The target is an LpdD-like chaperone-like domain-containing protein from Enterococcus cecorum, possibly a single domain of it: MKQFSHSIGQLTLTAQLEVVGQDVLIILSGGNVPHIGTISYSGPKVTFQTFAYPSHSGRVHKDGILAETFWPSIQSLCSGNVVILSGFHQDYISPEEIQKVVELAEIVSSKVATYLTENPIAPLKAQYQKK

The starting binder is a 123-residue nanobody: QVQLVESGGGLVQAGGSLRLSCAASGRPVSRLLVAWFRQAPGKEREFVAAVDSYGDTDYADSVKGRFTISRDNAKNTVFLQMNSLKPEDTAVYYCAAVPWTDDVTDPSMYLYWGQGTQVTVSS

Structure prediction before any mutation:
């Protein structure tokens, strides 16, 4: 599993990348209470979409925003199924710091995109028995 | 680098309707929590309504059932439809935005602000 991180001040966002054949798993995490708050996914027949676990407020899908910010940089580099798990929490985060976390998602996604450009994922086709 | 511009304010008689617009630039409104706040003279800024990036909405109790917040992604604009207006709705209305917050009703949690648009409801 490859790891990509970036920090702005005390805020750090980390992406862990695992390639499973032609499919991609990414775990975005950061802050002082990292977790899994959302599951975003895409594939050859599936438009990018996000499932969010309920938060304590039930109103904020912040982790999905990070995945949605992350996805465009790598979209064209992934031909198989993609899952992005996302969970960021920093106690007492300010609005300015929230914007910096969004910037971190862009920066970290560019690092992952550079890696995938330099290490392309080879297509695979399953073979089935014919009768 | 989000800019917000409100429009649609004006003078209206009690019982009437207005539609406010908040035009955003710099980021898609589909990636923002956008809220309306209002401030009457001598009062603190109070929460009116919000729509988040997933389309979920919240309303202050004082406007619930009369106001509707909506989002048009193609126009990058958030609207506040205000029906059954009362003199008590007279205020400057501000559009505000932030990527997310756990406290939707707290104006200190919003990063970007418009200049405001005056709504005056006469008896």

Numbering runs sequentially along each chain, with no antibody scheme. Every structure here is a model, and each gain, loss or tie in binding is computed rather than measured.

The site is mostly helical, with the target's hydrophobic I65, L66, P95, I98, V101 and V102 bordered by its polar R59, K62 and Q99. The nanobody's CDR3 loop covers the hydrophobic patch, while CDR1 and CDR2 add further contacts. Each mutant is built on, and compared with, the best design so far: the baseline.

## Mutant 1: Y54→D/P99→F/D103→T

The nanobody's Y54 rests against target H61, its P99 lies on target I98 and V102, and its D103 has no steady partner. The mutant is expected to be a much weaker binder. It cannot be placed reliably on the target, and no single swap can be blamed.

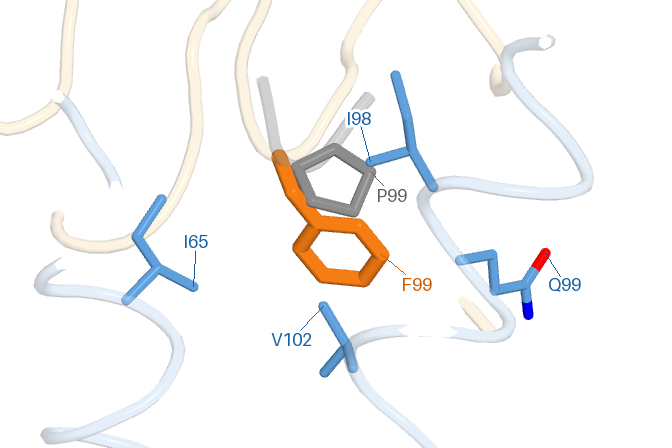
P99→F, with the old side chain in gray, the new one in orange, and target I65, I98, Q99 and V102 in blue. Dashes in these pictures mark polar contacts in a single prediction; the text goes by what most predictions agree on, which may be fewer bonds.

## Mutant 2: Y110→R

In CDR3, Y110 only grazes target P95. With arginine here, a much weaker binder is expected. No dependable pose emerges, and so slight a contact hardly explains the loss. The ring may instead support the loop's shape.

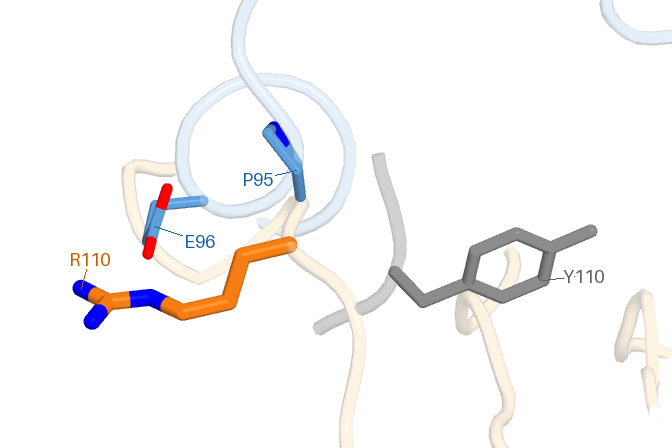
Y110→R, overlaid on the baseline's pose, near target P95 and E96.

## Mutant 3: D102→E/L111→W/Y112→L

These swaps all fall in CDR3. D102 forms a salt bridge with target K62, L111 sits against target P95, E96 and Q99, and Y112 hydrogen-bonds to that same Q99. The prediction is a far weaker binder, with no clear placement. Tryptophan may be too bulky at 111, and leucine lacks tyrosine's hydroxyl, but the effects cannot be separated.

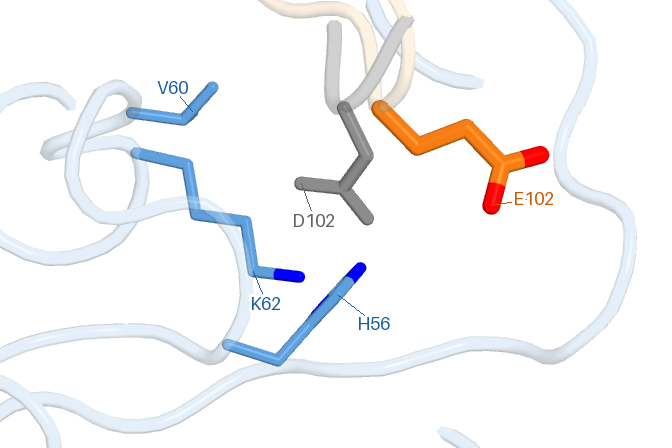
D102→E, overlaid on the baseline's pose, with target H56, V60 and K62.

## Mutant 4: M109→L

M109 in CDR3 brushes target P95. Leucine is expected to make a weaker binder. The pose is uncertain, though a branched side chain might fit less easily than a long, flexible one.

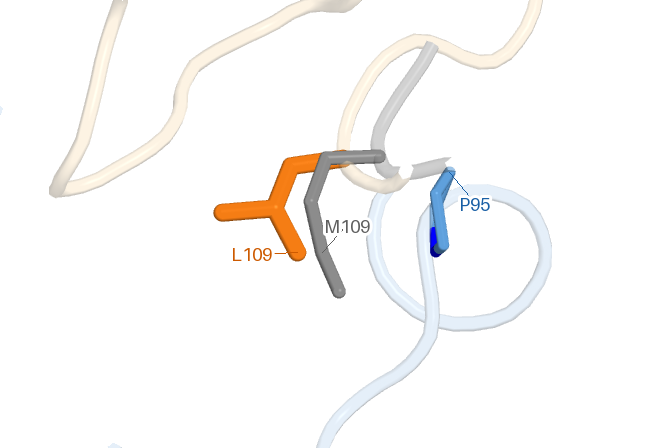
M109→L beside target P95.

## Mutant 5: S108→G/Y110→W/L111→P

CDR3's S108 and Y110 skim target P95, while L111 covers target P95, E96 and Q99. This combination is expected to be a much weaker binder, and it finds no convincing pose. Glycine loosens a backbone and proline restricts it, so the loop may change shape.

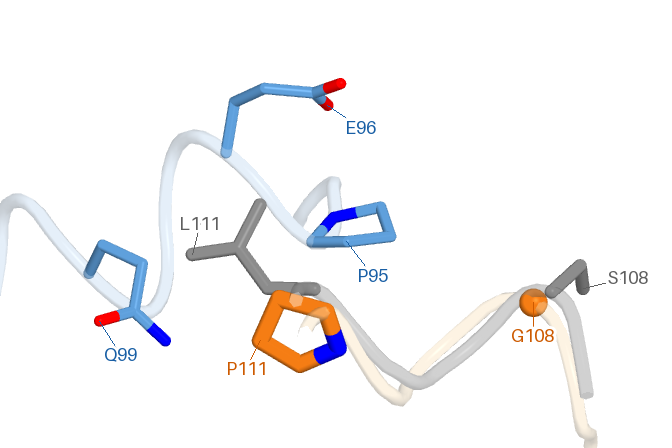
L111→P and S108→G with target P95, E96 and Q99.

## Mutant 6: Y54→F/L111→W/Y112→F

Two nanobody tyrosines lose their hydroxyls: Y54, against target H61, and Y112, bonded to target Q99. L111, over target P95, E96 and Q99, grows larger. A much weaker binder is predicted, with its position unresolved. As in mutant 3, bulk at 111 and the missing hydroxyl at 112 are both suspects.

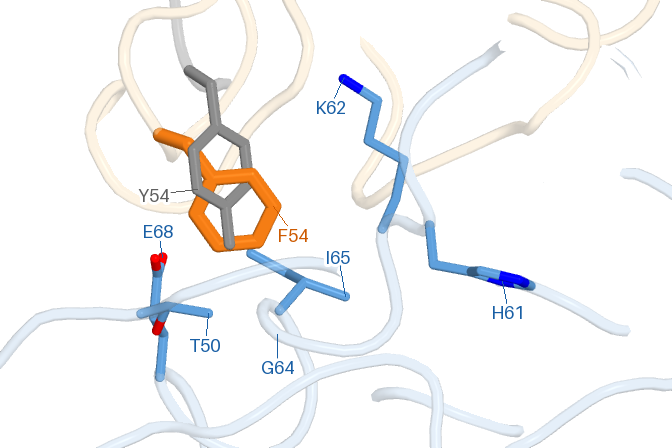
Y54→F among target T50, H61, K62, I65 and E68.

## Mutant 7: M109→F

An aromatic ring replaces the CDR3 methionine at the edge of target P95. The result is expected to be a far weaker binder. There are no trustworthy contacts to read, but the leucine and phenylalanine results suggest that hydrophobicity alone is not enough here.

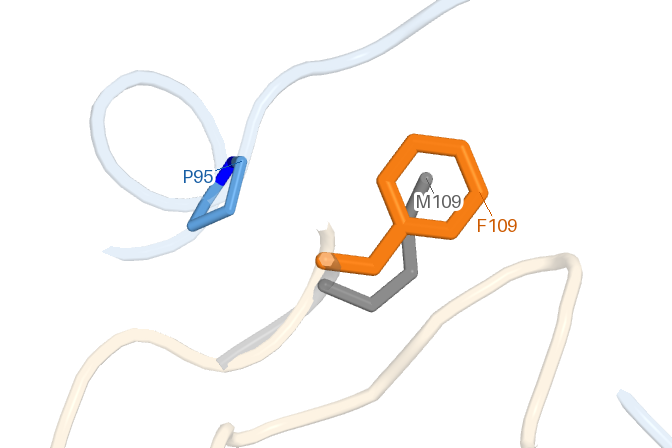
M109→F next to target P95.

## Mutant 8: R31→Y/Y54→R/D58→N

R31 in CDR1 lightly touches target E68, T69 and P72. In CDR2, Y54 meets target H61 and D58 forms a salt bridge with target R59. The mutant is expected to be a weaker binder. Its pose is unclear, although losing the charge that pairs with target R59 is one plausible cost.

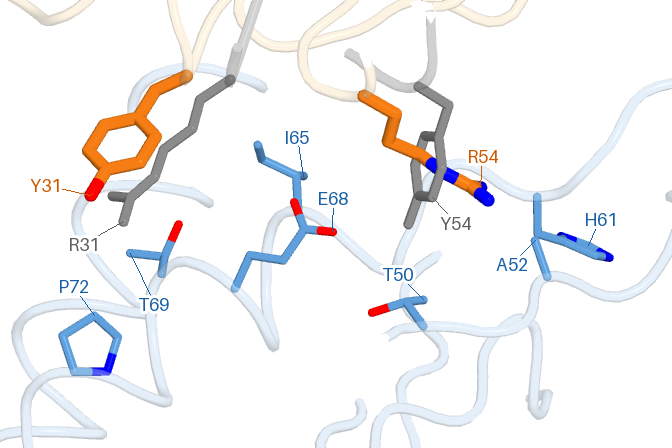
Y54→R and R31→Y with target T50, H61, E68, T69 and P72.

## Mutant 9: V98→L/W100→L/T101→V

In CDR3, V98 contacts target P95, W100 nestles among target K62, I65, L66, I98 and V101, and T101 has no lasting contact. The swaps yield what is expected to be a much weaker binder, without a reliable pose. Leucine probably cannot fill the space tryptophan leaves, though the neighboring swaps may contribute.

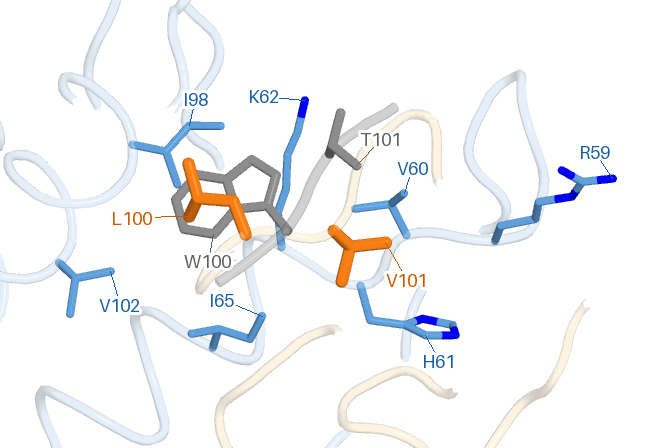
W100→L and T101→V, overlaid on the baseline's pose, near target K62, I65, I98 and V102.

## Mutant 10: L111→G

This swap removes the CDR3 side chain lying across target P95, E96 and Q99. A far weaker binder is expected. The model settles on no firm placement, likely because glycine offers little packing surface and makes the loop more flexible.

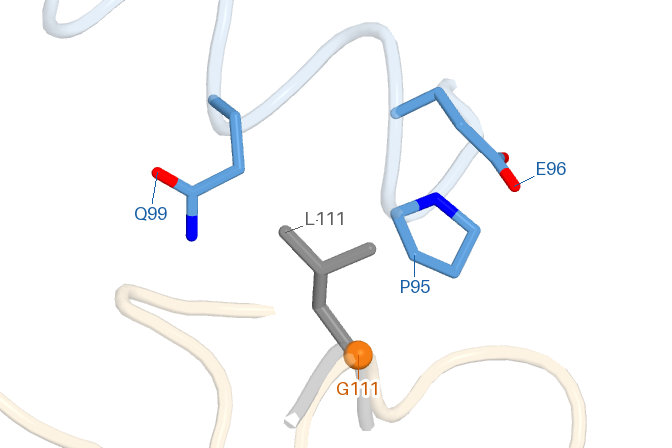
L111→G opposite target P95, E96 and Q99.

## Mutant 11: S108→M

S108 in CDR3 makes only glancing contact with target P95. The mutant is expected to be about as strong a binder as the baseline, so the starting design stays. Methionine also just skims P95, suggesting an exposed position. Elsewhere, nanobody R31 gains a hydrogen bond to the backbone of target E68.

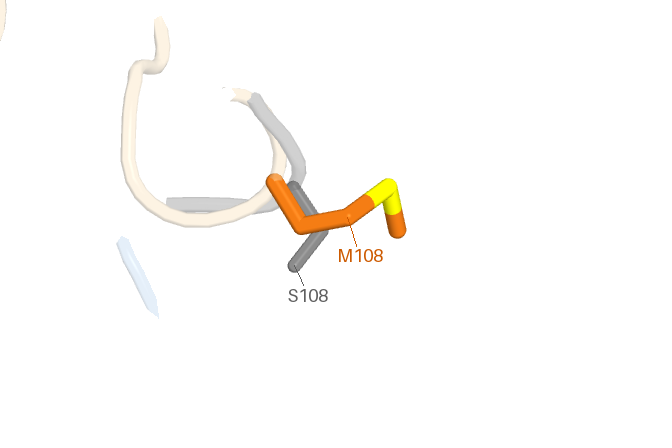
S108→M, with no target residue close enough to draw.

## Mutant 12: Y54→R

The CDR2 tyrosine against target H61 now changes alone. This is expected to be a stronger binder, and it becomes the baseline.

R54 hydrogen-bonds to the backbone of target T50. Nanobody R31 gains a salt bridge with target E68 and a hydrogen bond to target T69, and nanobody D52 meets target K62. In CDR3, V98 leaves target P95 and Y112 loses its bond to target Q99. Arginine's reach may help by reseating the loops. The loss in mutant 8 therefore points to R31→Y, D58→N or both.

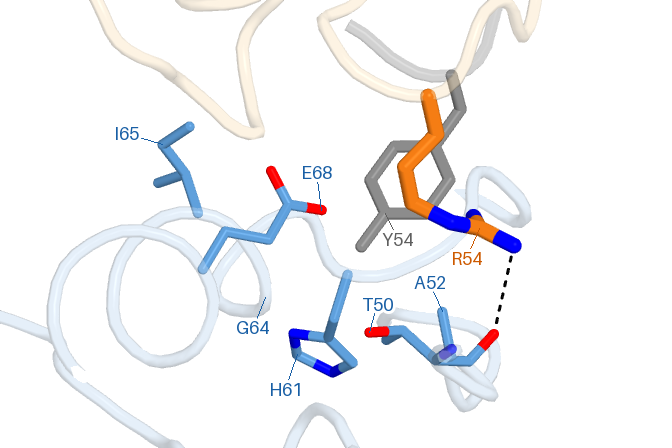
Y54→R among target T50, A52, H61, I65 and E68.

## Mutant 13: R54→Q/P99→Y/M109→R

In the new baseline, R54 bonds to target T50, P99 lies on target I98, Q99 and V102, and M109 leans on target I93. Changing all three is expected to give a much weaker binder. With no credible pose, the contacts cannot say why.

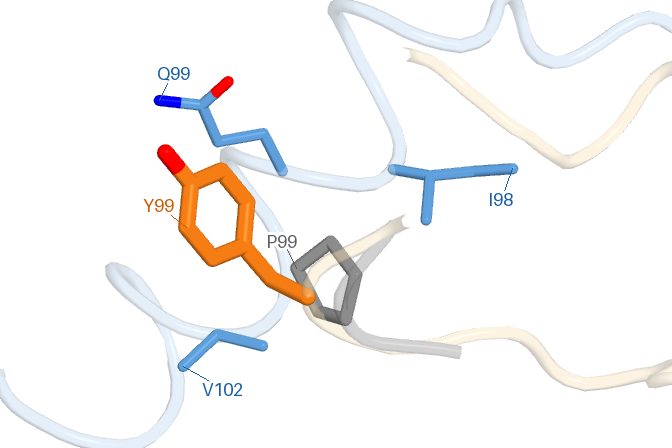
P99→Y facing target I98, Q99 and V102.

## Mutant 14: R31→L/P99→W/Y110→W

Nanobody R31 touches target I65, pairs with target E68 and bonds to target T69. P99 covers target I98, Q99 and V102, and Y110 grazes target P95. The mutant is predicted to be a far weaker binder, with uncertain placement. Leucine cannot keep arginine's polar bonds, and two added tryptophans may crowd CDR3.

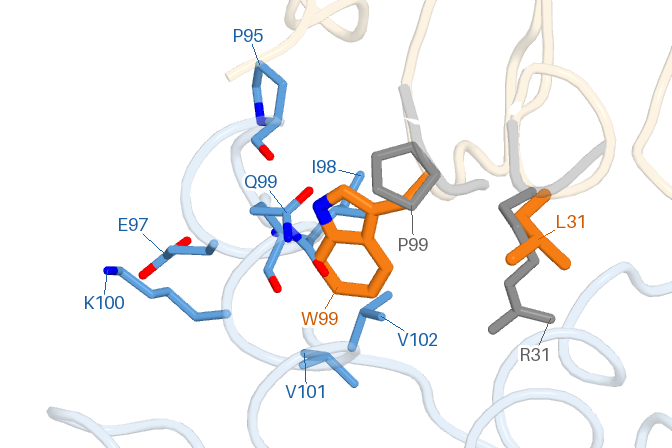
P99→W and R31→L, overlaid on the baseline's pose, with target P95, I98, Q99 and V102.

## Mutant 15: R54→Q/V98→I/P99→Y

R54 reaches the backbone of target T50, while the nanobody's V98 touches target I98 and its P99 touches target I98, Q99 and V102. A much stronger binder is expected, and all three swaps enter the baseline.

The pose shifts. Q54 rests on target H61, the new isoleucine spans target P95 and I98, and Y99 lies against target I98 and V102. Nanobody R27 trades its bond to target Q99 for a salt bridge with target E106. Y112 regains target Q99 and S53 meets target I65, while R31 lets go of target E68.

Mutant 13 shares two of these swaps, so their value seems to depend on context. The larger side chain at nanobody position 98 may help seat the tyrosine, but V98→I is not tested alone.

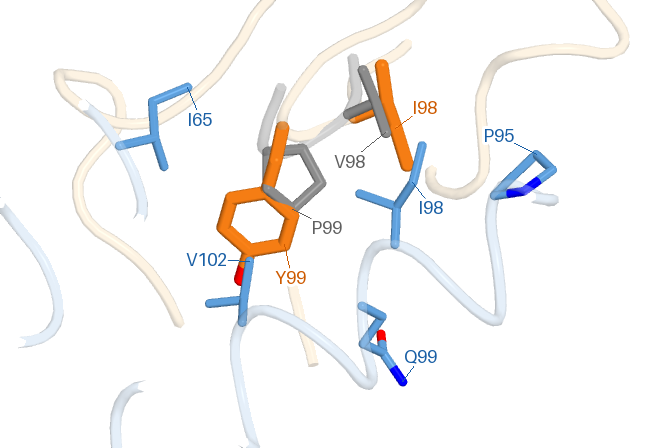
P99→Y and V98→I with target I65, P95, I98, Q99 and V102.

## Mutant 16: D102→E/D103→S/M109→R

In this baseline, CDR3's D102 and D103 have no steady partners, and M109 just brushes target P95. The mutant is expected to be a stronger binder and is carried forward.

R109 hydrogen-bonds to the backbone of target I93 and lies along target P95. E102 only skims target S57 and K62, and S103 makes no stable contact. Arginine, with its flexible stem and hydrogen-bonding tip, looks the likeliest contributor, though the swaps come together.

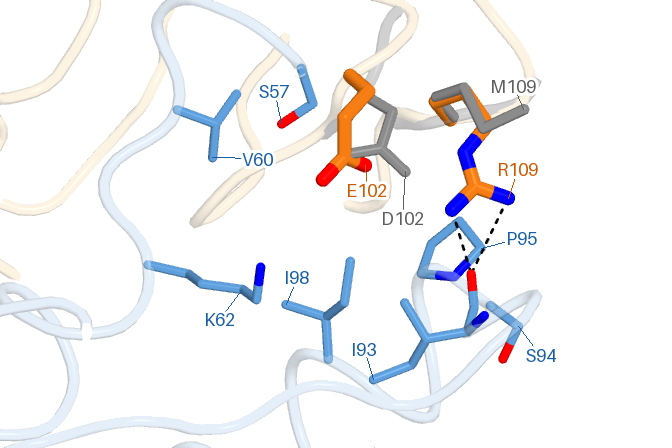
M109→R and D102→E with target S57, K62, I93 and P95.

## Mutant 17: S53→G/Q54→Y/Y99→W

In CDR2, S53 now scarcely reaches target I65 and Q54 has no steady contact. In CDR3, Y99 covers target I98 and V102. These swaps are expected to produce a weaker binder.

Y54 rests on target H61, W99 adds target I65 and Q99 to its contacts, and G53 loses touch with the target. The extra packing does not explain the decline; strain around tryptophan or flexibility from glycine might.

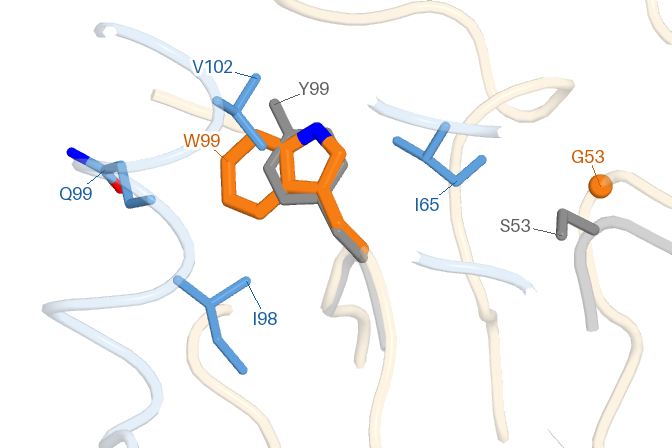
Y99→W and S53→G near target I65, I98, Q99 and V102.

## Mutant 18: R109→V

Nanobody R109 bonds to the backbone of target I93 and rests on target P95. With valine, the design is expected to be a much weaker binder, and its pose becomes unreliable. A short, branched side chain cannot supply that bond, which supports a role for arginine in mutant 16.

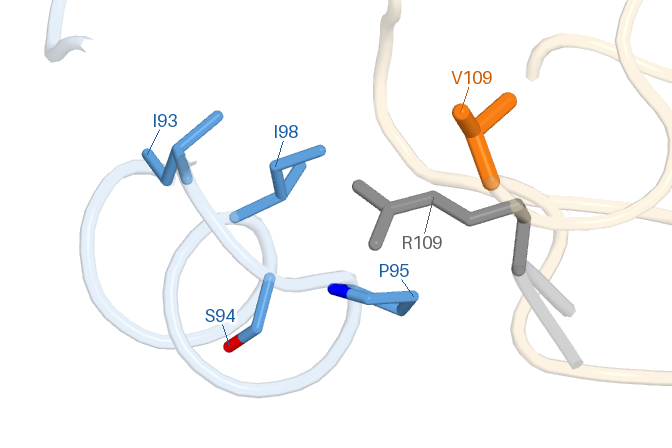
R109→V beside target I93, S94, P95 and I98.

## What the target wants

The best design is mutant 16, which carries Y54→Q/V98→I/P99→Y/D102→E/D103→S/M109→R and is expected to be a much stronger binder than the start.

Its sequence is: QVQLVESGGGLVQAGGSLRLSCAASGRPVSRLLVAWFRQAPGKEREFVAAVDSQGDTDYADSVKGRFTISRDNAKNTVFLQMNSLKPEDTAVYYCAAIYWTESVTDPSRYLYWGQGTQVTVSS

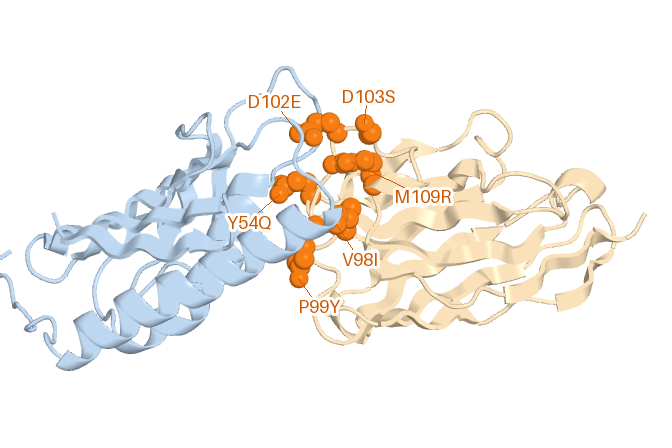
The final complex, with the target in pale blue, the nanobody in pale orange and the changed side chains as orange spheres.

The predictions favor a hydrophobic CDR3 core over the target's helices. In the confidently modelled final interface, W100 sits among target V60, K62, L66, I98 and V101. The nanobody's isoleucine at 98 and tyrosine at 99 together cover target P95, I98 and V102, while its L111 spans target P95, E96 and Q99.

Around that core, they favor matched polar groups. Nanobody D52 and D58 pair with target R59, which also meets the nanobody's V104 and the backbone of its D56. R27 pairs with target E106, and R31, R109 and Y112 hydrogen-bond to target T69, the I93 backbone and Q99, respectively.

On the nanobody, the single swaps to avoid are glycine at 111, arginine at 110, and leucine, phenylalanine or valine at 109, all predicted to weaken binding. Shrinking W100 or placing tryptophan at 99 or 111 also looks unfavorable, though only combined swaps support that. Even tyrosine at 99 and arginine at 109 appear in a poor mutant, so the predictions favor them only with suitable neighbors.